The binder covers a largely hydrophobic patch on a NifB-domain protein from Hyphomicrobiales. The patch consists of a strand, the loop leading into it and the neighbouring helices.

Target sequence: MKVAIGTGDGVFVTEHFGFATQFQIWDLGSGAPRLIETRRNLPACGAGPRADATALMDRSVETVSDCRAVVVARIGECALTRLTALGILAFEADEPVKVALREISAFLADQAGVPA

Starting minibinder: PGRESAPTLLATVERILDPFRPYLDPGETIEEFRARQGRRRGIAAQAAEFLIEIARVLRGRADELSDEERRRLERAHRRIFGDQ

Predicted complex (target, then binder):
């Protein structure tokens, strides 16, 4: 299972979802979290007066749409509504990436890989 | 597509319910736990908010579920909202 982390420095959860220029994608499937890749993202917010913010928000949501959860420092109602409709958990965290990963791994880990 | 289906959302709700056991007081529902946490705090409080929202969405889409899936949803609703 994958989790997207909004971080600019790789140390702290620092990105607002609408301003994120990248997401780190972590695999939580088989023990310790492993960084899979960093996905570039065009921010929907602050992209300039000519930008189509709705289209950019749709693309940002799509960029993380294969993830089970998204962890960012802030998330606005528009992004939260879209992610929730897709069944993707969205979390705000003001903490180190390692701490956030441990907490979400513990919360989601091993709930039942087989029918409950 | 398949990840957004009502059965998929139900499976998601069920997967998230189990982790709450160590966070709940005896007899406490998820809704009561969320209220006790106040504004967004920590992963568990935010997960509770998500469960509440998805369970409400599923209530409006219950006819997309089989009879067995509706029973599972009813059990989840009791854990989230109580008998009322």
């Amino acid at each position: 299972m994958k989790v997207a982390i909004g971080t600019g420095d790789g140390v702290f959860v620092t990105e607002h979802f609408g301003f994120a220029t990248q997401f780190q994608i972590w695999d939580l499937g088989s023990g310790a979290p492993r960084l899979i890749e960093t996905r570039r993202n065009l921010p929907a917010c602050g992209a300039g007066p000519r930008a189509d913010a709705t289209a950019l928000m749709d693309r940002s949501v799509e960029t993380v749409s294969d993830c089970r959860a998204v962890v960012v420092a802030r998330i606005g109602e528009c992004a939260l509504t879209r992610l929730t409709a897709l069944g993707i958990l969205a979390f705000e965290a003001d903490e180190p990436v390692k701490v956030a990963l441990r907490e979400i791994s513990a919360f989601l880990a091993d709930q039942a890989g087989v029918p409950a | 597509p398949g990840r957004e289906s009502a059965p998929t959302l139900l499976a998601t709700v069920e997967r998230i319910l189990d982790p709450f056991r160590p966070y709940l007081d005896p007899g406490e529902t998820i809704e009561e736990f969320r209220a006790r946490q106040g504004r967004r705090r920590g992963i568990a409080a935010q997960a509770a908010e998500f469960l509440i929202e998805i369970a409400r969405v599923l209530r409006g889409r219950a006819d997309e579920l089989s009879d067995e899936e509706r029973r599972r949803l009813e059990r989840a609703h009791r854990r989230i909202f109580g008998d009322q």

The binder's first helix meets target L89 and F107, while its third helix reaches from target T84 across strand residues L89 and F91 to F107. Nothing here is measured: structures and outcomes alike are computed predictions. Each candidate makes substitutions in the running best binder, initially the starting design.

## Candidate 1: position 40

The variant with R to I at position 40 shows far poorer predicted binding. Binder R40 lies in a loop with no steady target contact, yet with isoleucine the binder cannot be placed reliably. The contacts do not explain this loss.

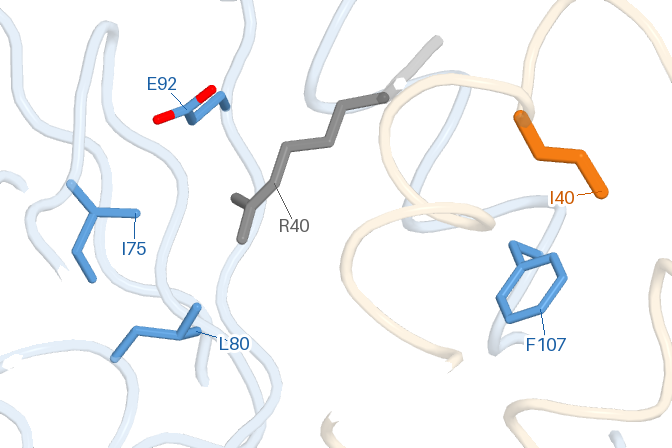
R to I at position 40, with the old side chain gray, the new one orange and target I75, L80, E92 and F107 blue. The close-ups each come from a single predicted structure, whose polar contacts are dashed; only those that persist from model to model count as bonds in the text.

## Candidate 2: positions 40 and 54

With R to S at position 40 and I to E at position 54, binding is expected to be much looser than in the running best. Binder I54 originally rests against target T84, whereas the variant has no dependable pose. A charge may suit that contact poorly, but R40 is also removed again.

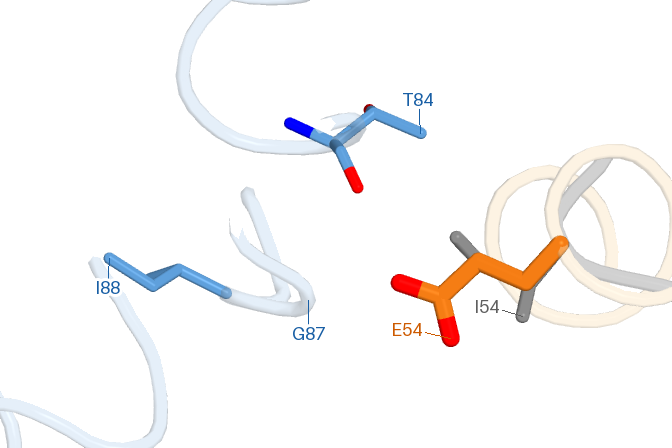
I to E at position 54, near target T84, G87 and I88.

## Candidate 3: positions 9 and 44

If L to N at position 9 and A to I at position 44 are made, the binder is predicted to bind far worse. Binder L9 only grazes target G87, as binder A44 does target F107. Afterwards the binder's placement is uncertain, perhaps because asparagine weakens the first helix or isoleucine crowds the interface.

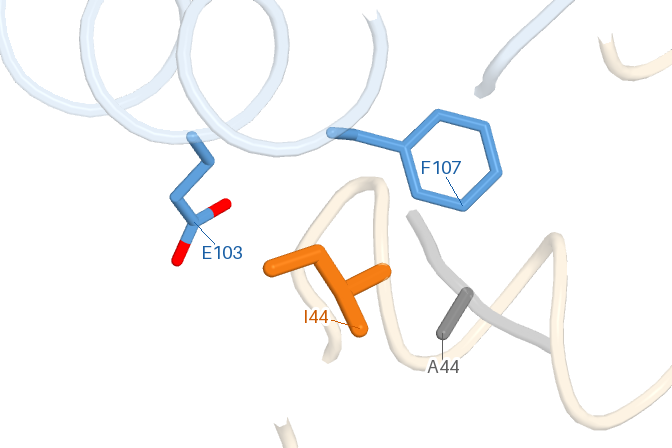
A to I at position 44, near target E103 and F107.

## Candidate 4: positions 4 and 43

For E to L at position 4 with I to E at position 43, the predicted outcome is a large loss of affinity. Binder E4 lies against target L86, and binder I43 against target F91 and F107. No convincing complex emerges for the variant. Burying a carboxylate beside aromatic rings is a plausible cause, though neither substitution is tested alone.

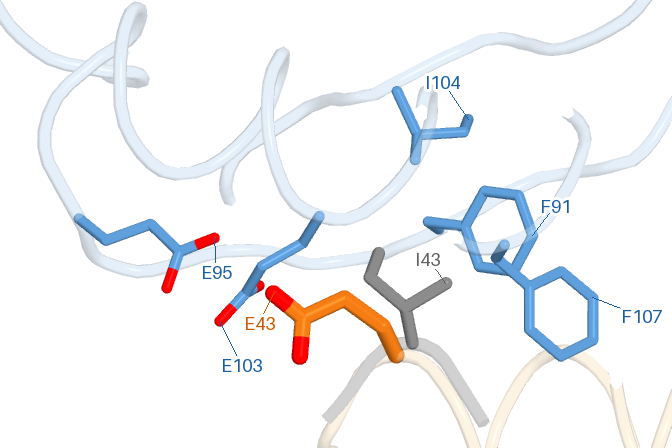
I to E at position 43, near target F91, E103, I104 and F107.

## Candidate 5: positions 43 and 46

Given I to K at position 43 and Q to W at position 46, the binder is modelled to bind much more loosely. Binder Q46 touches target F91 and hydrogen bonds to the backbone of target E92. The variant finds no reliable pose: lysine puts a charge at the hydrophobic contact of binder I43, and tryptophan may disrupt the hydrogen bond.

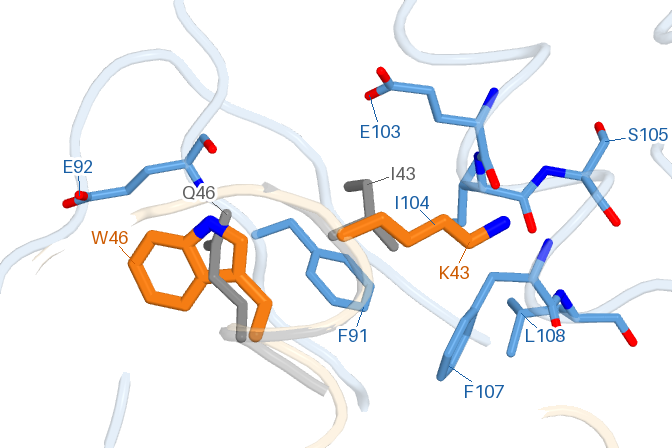
I to K at position 43 and Q to W at position 46, near target F91, E92 and F107.

## Candidate 6: position 3

The variant with R to A at position 3 shows far poorer predicted binding. Binder R3, in the N-terminal loop, only brushes target L86, yet alanine leaves the whole pose in doubt. So slight a contact does not account for the result.

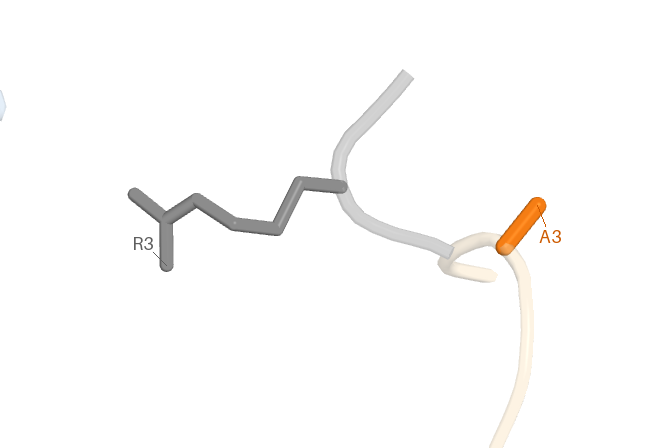
R to A at position 3, with no target residue close enough to draw.

## Candidate 7: positions 20 and 54

With F to Y at position 20 and I to T at position 54, binding is expected to be looser than in the running best. Binder F20 contacts target F107, and binder I54 contacts target T84. Both replacements add a hydroxyl, which may be costly to bury, but the new pose is too uncertain to interpret.

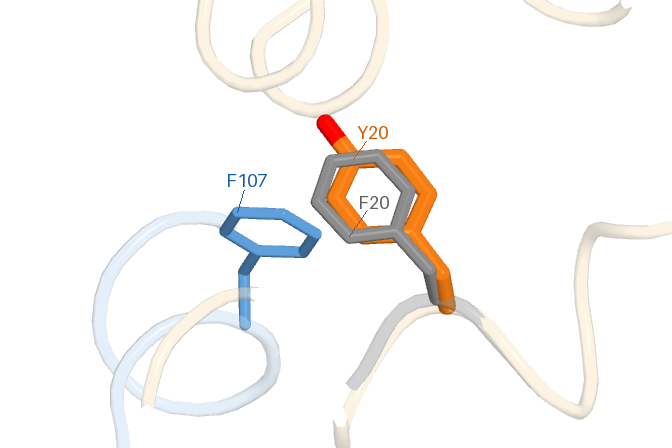
F to Y at position 20, beside target F107.

## Candidate 8: positions 2 and 19

If G to P at position 2 and P to A at position 19 are made, the binder is predicted to bind better. Binder P2 lightly touches target L86, where glycine has no steady contact, and binder A19 keeps the contact with target F107. Proline may steady the loop while alanine regularizes the first helix, though their shares cannot be separated. Both are carried forward.

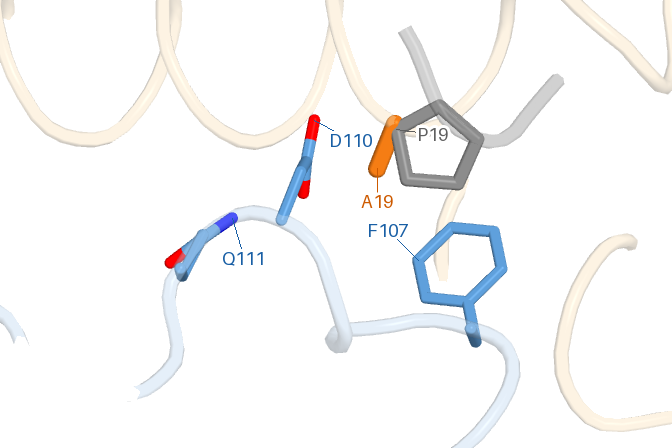
P to A at position 19, near target F107, D110 and Q111.

## Candidate 9: positions 20 and 50

For F to M at position 20 with F to L at position 50, the predicted outcome is a large loss of affinity. Binder F20 meets target F107, while binder F50 spans target T84, G87, I88 and L89. Without these rings the binder has no clear placement, and lost packing at either site could be responsible.

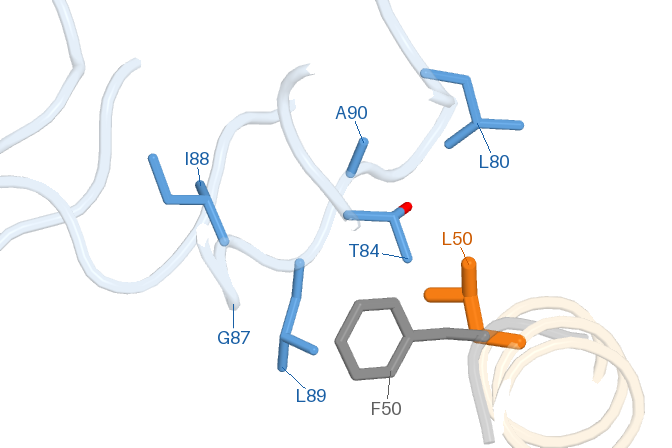
F to L at position 50, near target T84, G87, I88 and L89.

## Candidate 10: positions 19 and 47

Given A to I at position 19 and A to V at position 47, the binder is modelled to bind much more loosely. Binder I19 reaches target A106 as well as F107, but binder V47 keeps only target F107 and loses F91. The pose shifts, separating binder E4, I16 and F50 from target L86, L89 and T84, respectively. The branched side chains may wedge the surfaces apart.

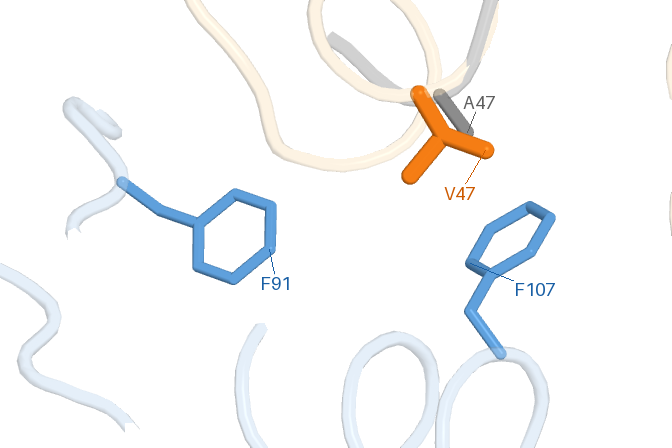
A to V at position 47, beside target F91 and F107.

## Candidate 11: positions 19 and 46

The variant with A to L at position 19 and Q to W at position 46 shows poorer predicted binding. Binder L19 adds target L108 to its contacts, while binder W46 lies against target F91 and E92 without glutamine's hydrogen bond. The pose shifts, and binder R41 loses a salt bridge to target E92. New contacts, including a hydrogen bond from binder R15 to the backbone of target G87, apparently fail to compensate.

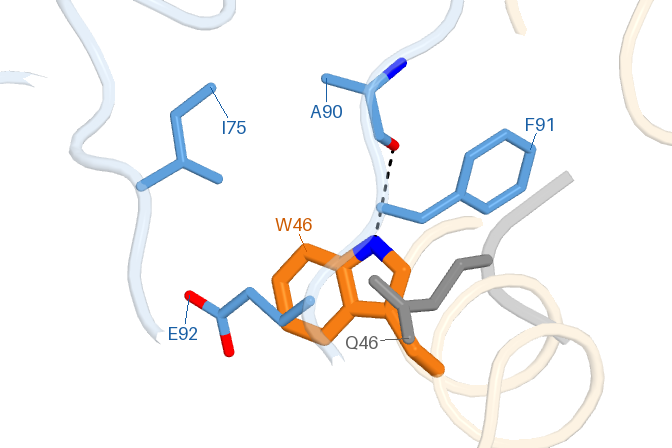
Q to W at position 46, near target A90, F91 and E92.

## Candidate 12: position 47

With A to N at position 47, binding is expected to be much looser than in the running best. Binder A47 tucks against target F91 and F107, and asparagine leaves no trustworthy pose. Together with the valine variant, this single substitution suggests there is room for little more than a methyl group.

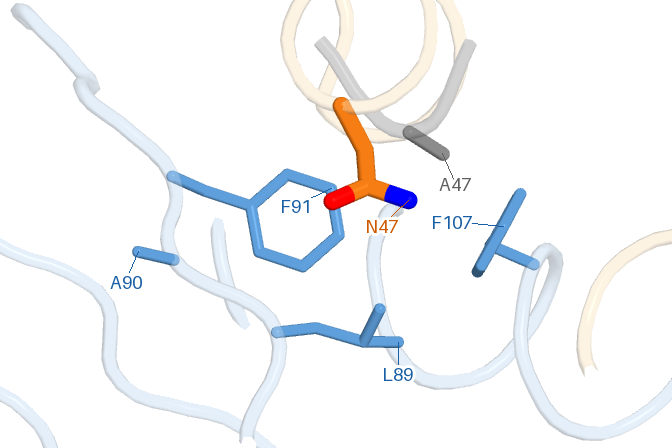
A to N at position 47, near target L89, F91 and F107.

## Candidate 13: position 3

If R to A at position 3 is made now, the binder is predicted to bind better. Both side chains merely skim target A85 and L86, so the contacts offer no explanation. The same substitution fares badly in candidate 6, before binder P2 and A19 are present, which suggests that its effect depends on the background. It is carried forward.

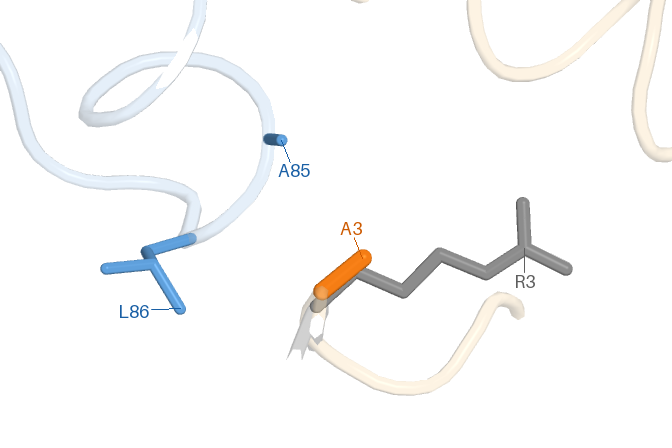
R to A at position 3, near target A85 and L86.

## Candidate 14: positions 20 and 54

For F to L at position 20 with I to F at position 54, the predicted outcome is a large loss of affinity. Binder L20 still meets target F107, and binder F54 reaches target L89 as well as T84. However, binder A44 loses target F107, and binder F50 trades target G87 for A90. Shrinking one side chain while enlarging the other may unbalance the fit.

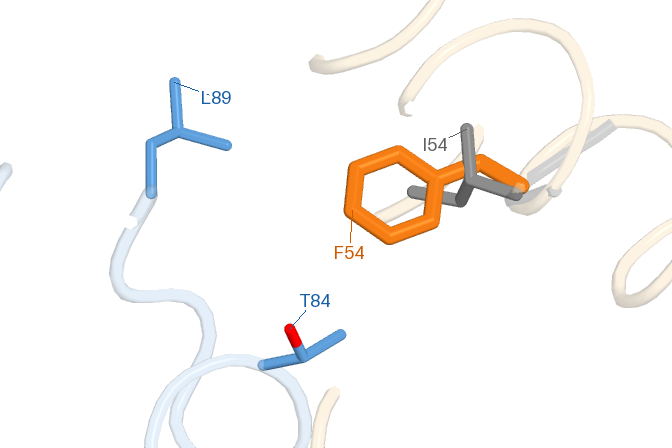
I to F at position 54, beside target T84 and L89.

## Candidate 15: positions 43 and 50

Given I to F at position 43 and F to Y at position 50, the binder is modelled to bind much more loosely. Binder F43 gains target V71, A93 and A100 but gives up F107, while binder Y50 loses target G87 and I88. Either loss may matter, and a wider reach need not mean a better fit.

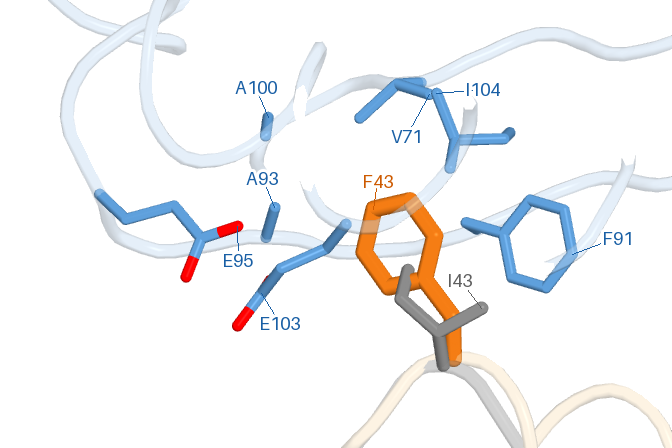
I to F at position 43, near target V71, F91, A93 and A100.

## Candidate 16: positions 8 and 50

The variant with T to A at position 8 and F to M at position 50 shows better predicted binding. Binder position 8 has no steady target contact before or after. Binder M50 keeps target L89 and gains A90, releasing T84, G87 and I88, while binder I54 picks up target G87. Flexible methionine may fit the strand better, or alanine may stabilize the first helix. Both are kept.

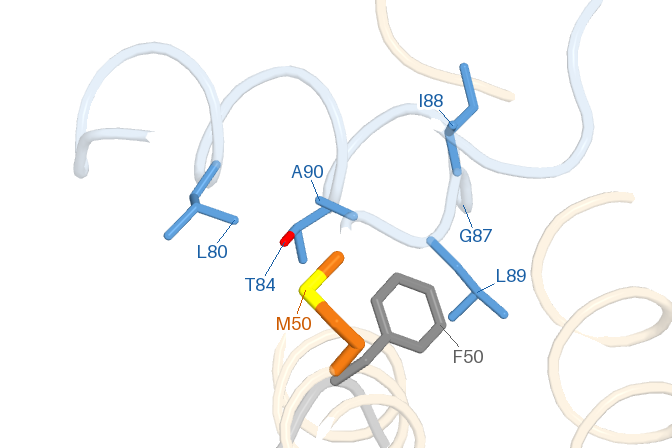
F to M at position 50, near target T84, G87, L89 and A90.

## What the predictions favor

Candidate 16 is the best overall, with a confidently modelled interface and far better predicted binding than the start. It carries P2, A3, A8, A19 and M50.

Final sequence: PPAESAPALLATVERILDAFRPYLDPGETIEEFRARQGRRRGIAAQAAEMLIEIARVLRGRADELSDEERRRLERAHRRIFGDQ

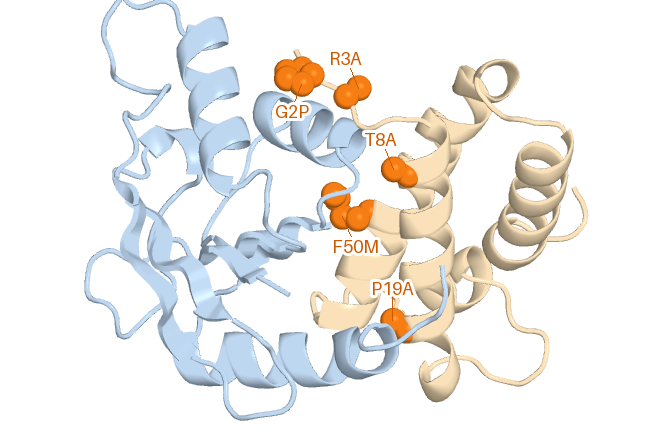
The final complex, with the target pale blue, the binder pale orange and side chains that differ from the start as orange spheres.

The predictions favor a close hydrophobic fit around target F91 and F107. On the binder, that means aliphatic I43, aromatic F20 and Y23, and small alanines at positions 19, 44 and 47. Nonpolar binder I16, M50 and I54 cover the adjoining surface at target T84, G87, L89 and A90. Target E92 provides polar anchoring, through a backbone hydrogen bond with binder Q46 and a salt bridge with binder R41.

They disfavor replacing binder A47 with asparagine or R40 with isoleucine, each tested alone. Paired substitutions give less certain warnings against charge at binder positions 43 and 54, added bulk at 19, 43, 44, 46, 47 and 54, and replacing F20. At the binder's N-terminus, alanine at position 3 is favored only in the design that already has P2 and A19.